# Reading a minibinder interface with a Hyphomonas DUF3768 protein

The target was a DUF3768 domain-containing protein from Hyphomonas: MPLTAVPVASRTNKEAKPMTNPTANIIASQNDAFRQCIASNLATETQPKAPDGMVVMTQRVSTLDIAEQVSLLLVVRNYSSFDLDNDPHGERDFGAIDLHGAKWFWKIDYYANGNCDSGSEDPSDPAKCYRVLTIMHASEY

The starting design was a 70-residue minibinder: MPILRAEIDGEPVEIPESDLRPPDGMPVPNGPDEMLVFLRVPYDAPDGEERLFRARRNPDDPDVFDATLV

Predicted starting complex, target first:
Amino acid sequence: MPLTAVPVASRTNKEAKPMTNPTANIIASQNDAFRQCIASNLATETQPKAPDGMVVMTQRVSTLDIAEQVSLLLVVRNYSSFDLDNDPHGERDFGAIDLHGAKWFWKIDYYANGNCDSGSEDPSDPAKCYRVLTIMHASEY
Amino acid sequence: MPILRAEIDGEPVEIPESDLRPPDGMPVPNGPDEMLVFLRVPYDAPDGEERLFRARRNPDDPDVFDATLV
């Protein structure tokens, strides 16, 4: 019988969730919907409705030329290369991208609100979660 | 309250900050005075082509970002 790891909450990291629970499936669908809004300004009909949050590009990403930034944003928006090795908790909250001769990461962190001072108590509840998606060079992780 | 201004197919478009949040949108900051956003051309057309705009803060009105086609 498979064992579900008990998550260890950390104030310095995103909160981990047990594998194969229904809450992880909800969070993953919300994270997919959230990423579909990257760089969009028009209402996106997603299921579930995309939760609130923002995107941050780190220094190395911000110094790419505009065409390279656009390519990276589109790859993040359309990212779907999840499996049990890279997404063991099933939240679809992290990904690695090989592009422009370099390795990039994106990750979603869950905060209680837009002040981003404390972690969310329940990321699956949109009223209790503000998402920050960070796109970064692998060396900035 | 910041707004994004653009001209699309000769028509002025103004988008308030409240529409720049999910699910209505999520422009990507590129430094403190610039953001990147895909806008449809024609605007609001269901079959419109997404085109990249660079929205830069107006030096004379810090609550306004003027978006131009990249």

The modelled site included a target strand running from G53 to M57, helical residues such as F34, C37, I66, V70 and L73, and loops around A39 and P51. In the starting binder, R21 formed a salt bridge with target D52, while P22 and M26, in the same loop, both lay against target F34 and C37. From the binder's strands, V28 met target V55, M57 and L73, and L36 met target I66.

All structures and binding outcomes here were computed, with no laboratory measurement behind them. Each mutant was made from, and compared with, the best design so far, called the working design.

## 1. G25A

Taken on its own, G25A appeared to disfavor predicted binding. Binder G25 sat in a loop, grazing target C37, S40 and N41. Alanine grazed only C37 and N41, and binder P22 lost its contact with target D52. Glycine permits backbone angles that other residues resist, so alanine may have strained the loop. The glycine stayed.

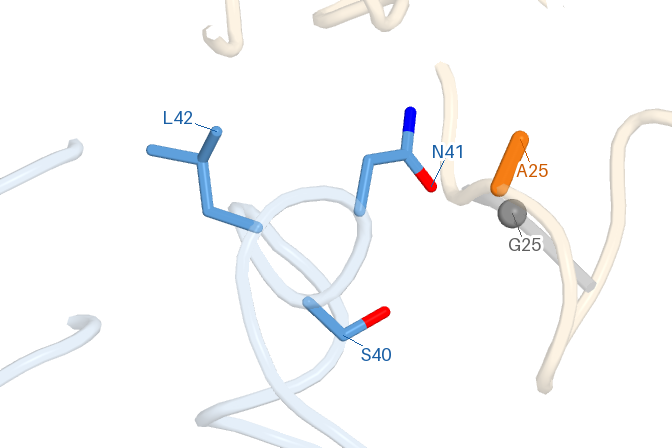
G25A is shown near target S40, N41 and L42, with the old side chain gray, the new one orange and target residues blue. Dashes in these pictures mark polar contacts in a single prediction; the description keeps to bonds found in a majority of the models.

## 2. L36H and E50A

When placed in the working design, L36H and E50A seemed strongly unfavorable to predicted binding. Binder L36, on strand 4, had rested against target I66, while E50, on strand 5, had only brushed target R77. The mutant could not be placed reliably on the target. A polar histidine may have been a poor partner for isoleucine, but the effects of the mutations could not be separated. Neither was kept.

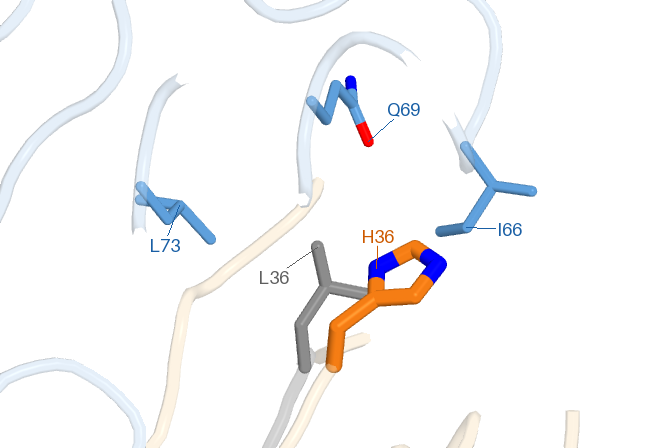
L36H is shown with target I66, Q69 and L73, with the mutant laid onto the earlier design's pose.

## 3. P29Q and E50M

With P29Q and E50M, the modelled interaction was greatly reinforced. Binder P29, on strand 3, had scarcely reached target V55 and M57. Q29 formed backbone hydrogen bonds with both and lay against target M54 and V56. Proline lacks a backbone amide hydrogen, so replacing it plausibly let the binder pair with the target strand.

Meanwhile, binder M50 settled against target S40 and N41, and binder N30 gained contact with target S62. Binder P22, P23 and R40 lost their contacts with target A50, K49 and L42, respectively. Either mutation could have contributed to the gain, and both entered the working design.

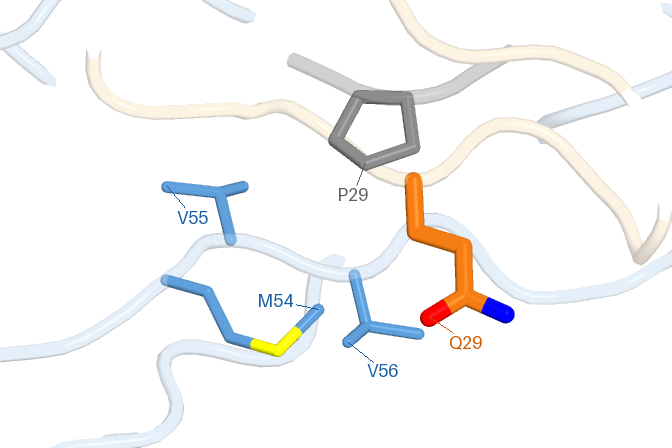
P29Q is shown beside target M54, V55 and V56.

## 4. P46Q

By itself, P46Q appeared neutral for predicted binding. The binder's loop proline had touched target E45, and glutamine touched target A43 instead. This looked like an even exchange of peripheral contacts, and the working design retained P46.

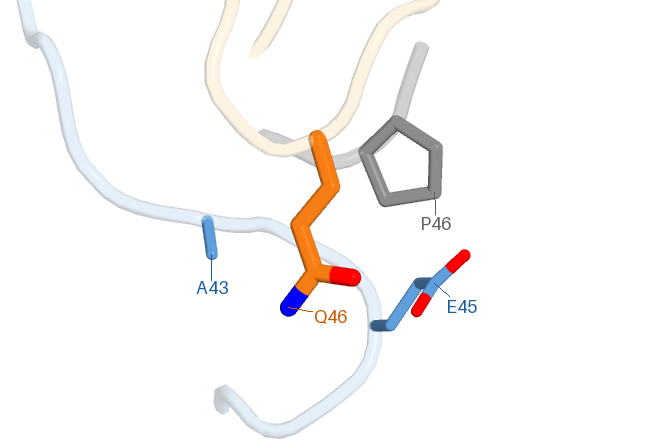
P46Q is shown with target A43 and E45.

## 5. V28A

In the working design, V28A seemed highly unfavorable to computed binding. On binder strand 3, alanine still reached the same target residues as valine: V55, M57 and L73. Elsewhere, binder M26 lost target I38, and binder M50 lost target S40. Touching the same residues does not mean filling the same space, and the smaller side chain probably left this hydrophobic patch underpacked. V28 was retained.

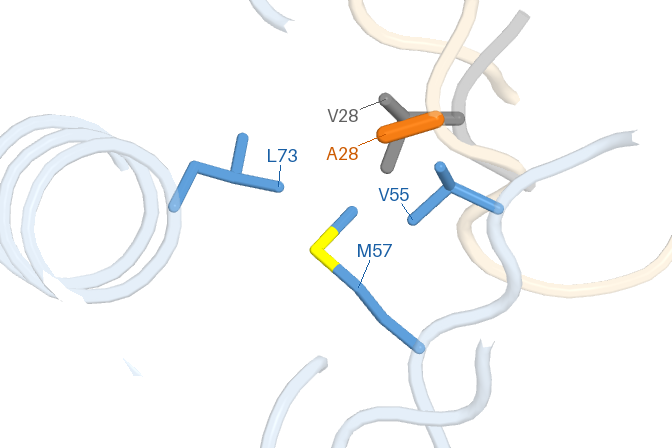
V28A is shown among target V55, M57 and L73.

## 6. L52E

Due to L52E, the predicted interaction was undermined. At this position on binder strand 5, leucine and glutamate both only skimmed target V70. Binder R40 gained contact with target N41, but binder N30 lost its hydrogen bond to target Q69. A charge beside a hydrophobic helix surface may have been costly, as may the lost bond. The mutant was set aside.

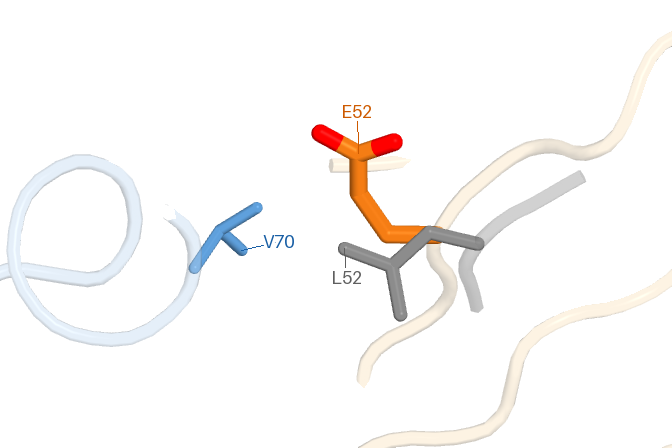
L52E is shown next to target V70.

## 7. P22A

On its own, P22A appeared to disfavor predicted binding sharply. The binder's loop proline had nestled against target F34, C37, P51 and D52, whereas alanine reached only C37. Proline offers a compact nonpolar ring and also restricts the backbone, and alanine probably gave up both advantages. The working design kept P22.

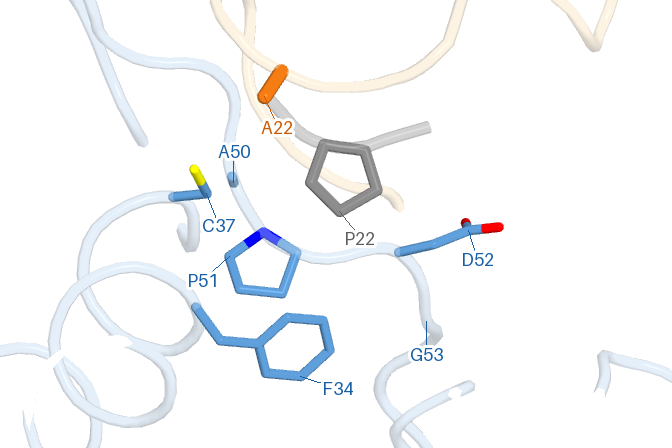
P22A is shown with target F34, C37, A50, P51, D52 and G53.

## 8. F38W

Introduced into the working design, F38W seemed favorable to predicted binding. Phenylalanine, on binder strand 4, had contacted target A39. Tryptophan kept that contact and also reached target V70. Its larger ring system apparently spanned the space between the target's loop and helix, covering more nonpolar surface. F38W was carried forward.

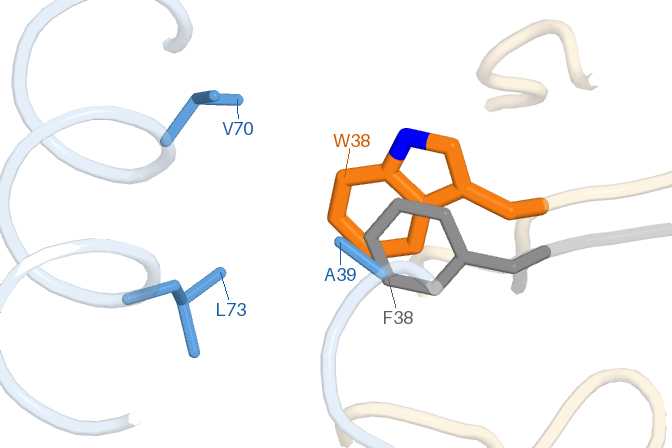
F38W is shown with target A39, V70 and L73.

## 9. L52K

With L52K, the modelled interaction was severely undermined. Binder L52 by now rested against target I66, and the lysine mutant had no dependable binding arrangement to inspect. Since glutamate had also fared worse here, the likely problem was placing a charge of either sign beside target I66 and V70. Leucine stayed.

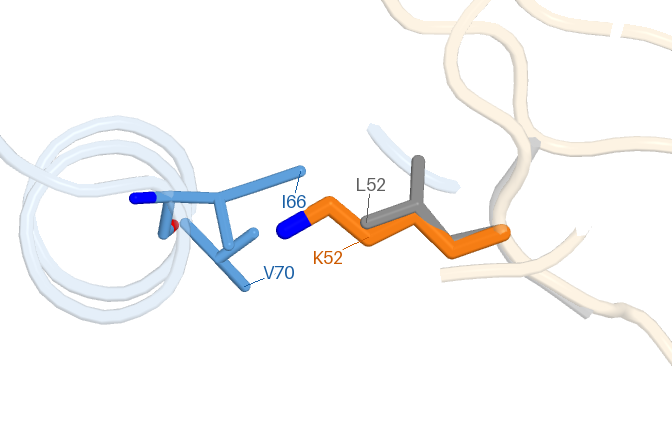
L52K is shown near target I66 and V70, with the mutant laid onto the earlier design's pose.

## 10. P22A

Tried alone again, now in the design containing W38, P22A appeared to disfavor predicted binding. Alanine once more kept target C37 while losing F34, P51 and D52. The changes also spread along the binder loop: R21 lost its salt bridge with target D52, M26 its contact with target M54, and P27 its backbone hydrogen bond with target V55. This suggested that P22 helped position its neighbors, and it remained in place.

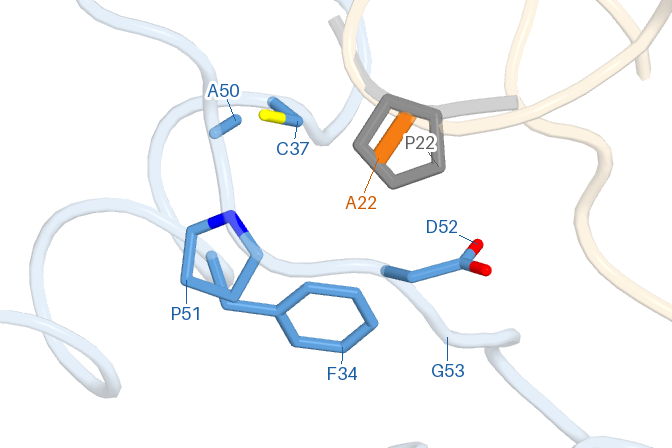
P22A is shown amid target F34, C37 and A50 through G53.

## 11. P27L

When placed in the working design, P27L seemed to favor computed binding. This binder loop position made a backbone hydrogen bond with target V55 both before and after. The new contacts arose elsewhere, between binder P22 and target A50 and between binder P23 and target K49. Leucine added no packing of its own, so removing the proline's constraint may have let the loop settle better. P27L joined the working design.

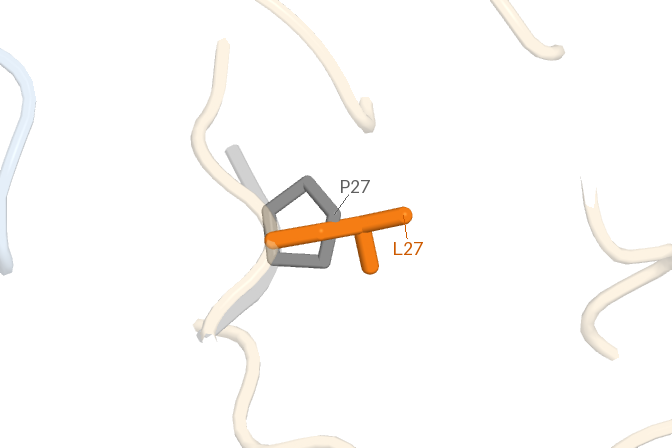
P27L is shown with no target residue close enough to be drawn.

## 12. P22S

Owing to P22S, the predicted interaction was greatly weakened. Binder P22 had contacted target F34, C37, A50, P51 and D52. Serine held no consistent contact, and the salt bridge from binder R21 to target D52 disappeared. A small polar side chain was presumably a poor substitute for the ring on this largely nonpolar surface. The mutation was dropped.

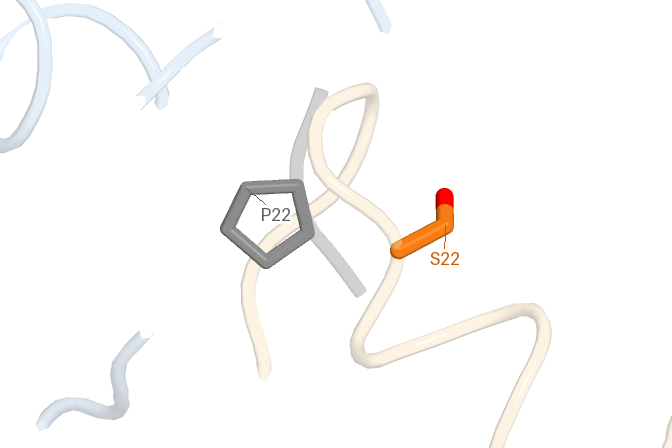
P22S is shown with the old binder laid onto the new pose and no target residue near enough to be drawn.

## 13. Q29A

Taken alone, Q29A appeared to disfavor predicted binding strongly. On binder strand 3, alanine preserved the backbone hydrogen bonds with target V55 and M57 and the contact with V56. Farther away, binder P22 lost target A50, P51 and D52, while binder P23 gained packing and a hydrogen bond with target Q47, and binder R40 bonded to the backbone of target L42.

The local contacts did not explain so large a loss, although the altered loop might have. Strand pairing alone was evidently insufficient at this position, and glutamine was retained.

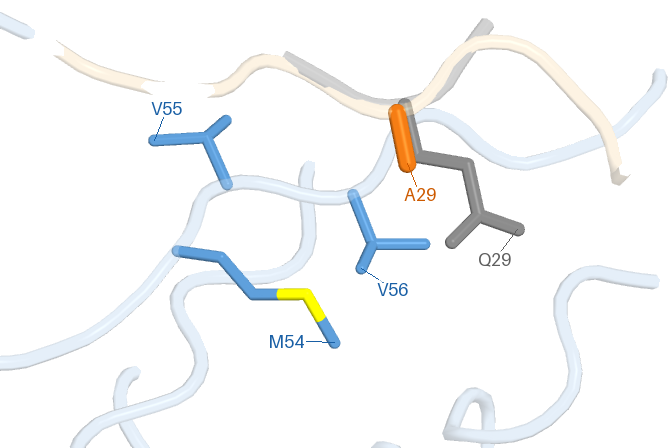
Q29A is shown alongside target M54, V55 and V56.

## 14. P22R and R54M

Together in the working design, P22R and R54M seemed highly unfavorable to predicted binding. Binder P22 had occupied the patch around target F34 and P51, while R54, on strand 5, had brushed target I66. The mutant's placement was too uncertain to assign contacts. Earlier substitutions made the loss of P22 a reasonable suspect, but R54M was not tested alone. Both were discarded.

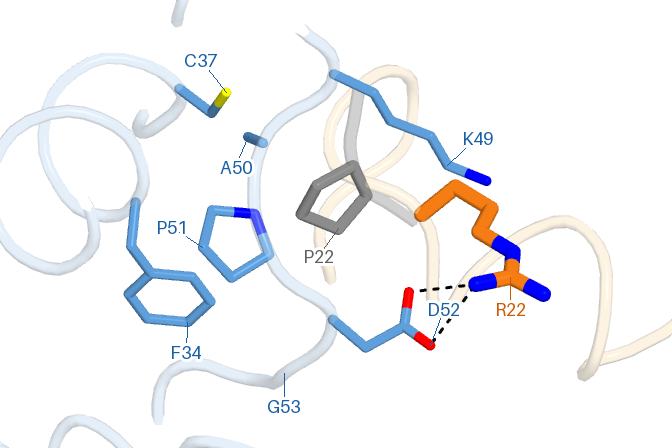
P22R is shown with target F34, C37 and K49 through G53.

## 15. R54A

Due to R54A, the computed interaction was weakened. Binder R54 had made only glancing contact with target I66, and alanine made no lasting contact at all. Binder L52 also lost target I66, and binder P23 lost target K49. The long arginine side chain may have supported nearby packing despite its marginal direct contact. R54 stayed.

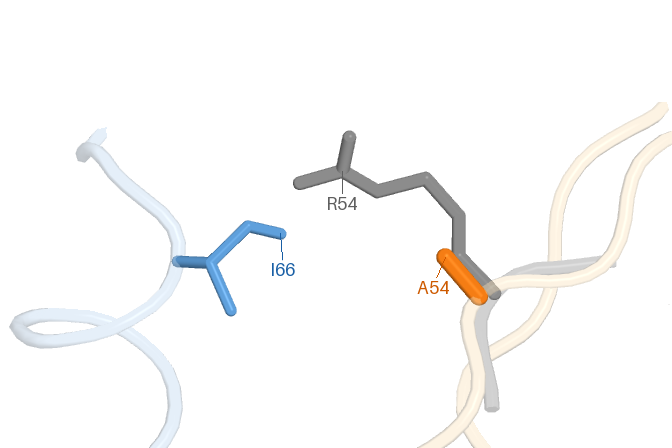
R54A is shown near target I66.

## 16. Q29A and L36F

As a pair, Q29A and L36F appeared to disfavor predicted binding heavily. Binder Q29 had paired with target V55 and M57 and touched V56, while L36 had met target I66. No trustworthy complex emerged for the mutant. Q29A had already been very damaging alone, so the result showed only that the bulkier phenylalanine did not rescue it. Neither mutation was adopted.

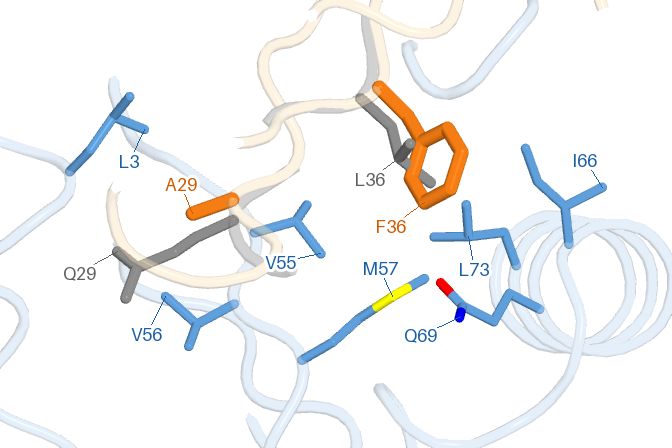
Q29A and L36F are shown with target L3, V55, V56, M57, I66, Q69 and L73.

## 17. M50N

In the working design, M50N seemed inconsequential for predicted binding. Methionine, on binder strand 5, had lain against target S40 and N41. Asparagine kept the N41 contact and formed a hydrogen bond to the backbone of target A39, while binder P23 lost target K49. A polar bond plausibly offset the lost packing on this target loop. M50 was retained.

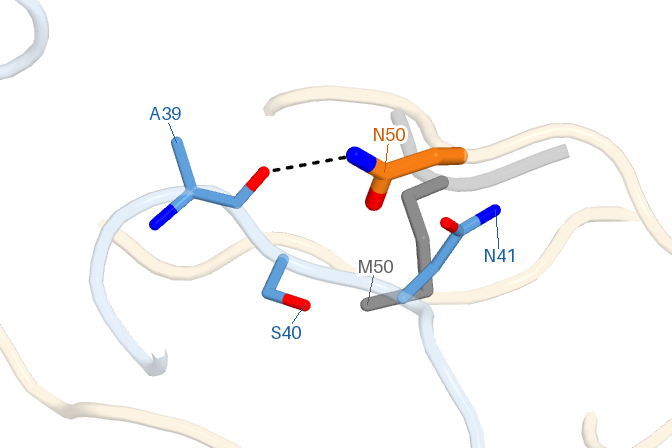
M50N is shown beside target A39, S40 and N41.

## 18. V70I

After the binder mutation V70I, the modelled interaction was essentially undisturbed. Both valine and isoleucine at the binder's C terminus leaned on target I66. The extra carbon apparently added little to an existing hydrophobic contact, and valine stayed.

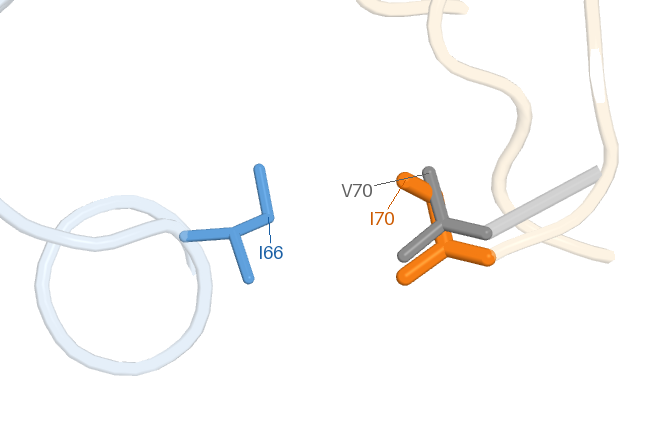
Binder V70I is shown against target I66.

## What this target wants from a binder

The best design overall carried P27L, P29Q, F38W and E50M: MPILRAEIDGEPVEIPESDLRPPDGMLVQNGPDEMLVWLRVPYDAPDGEMRLFRARRNPDDPDVFDATLV

It was predicted to bind far better than the starting design, and its interface was modelled with confidence.

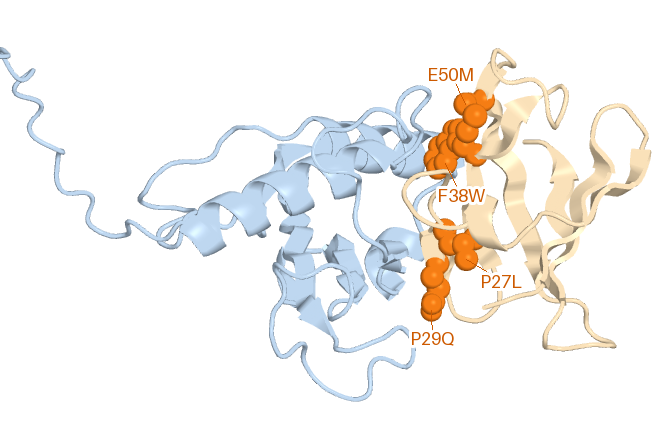
The whole final complex is shown with the target pale blue, the binder pale orange and side chains that differ from the start as orange spheres.

The predictions favored a binder whose backbone paired with target V55 and M57. Glutamine at binder position 29 suited this arrangement, whereas alanine fared much worse despite making the same hydrogen bonds. Proline had to be judged by position: leucine was preferred at 27, but every mutant that replaced P22, which sat against target F34, C37 and P51, lost ground. Glycine was preferred to alanine at 25. Binder R21, M26 and N30 supplied a salt bridge, nonpolar packing and a hydrogen bond, respectively, though none was tested directly.

Beside the paired strands, the predictions favored ample hydrophobic side chains on the binder: V28 against target V55, M57 and L73, W38 against target A39, V70 and L73, and L52 against target I66. Binder L36 also covered I66 but was never changed alone. There was more latitude at binder position 50, which accepted methionine or asparagine, and at 70, which accepted valine or isoleucine. The modelled outcomes argued against shrinking V28, Q29 or R54 to alanine, giving up the P22 ring, or putting either charge at position 52.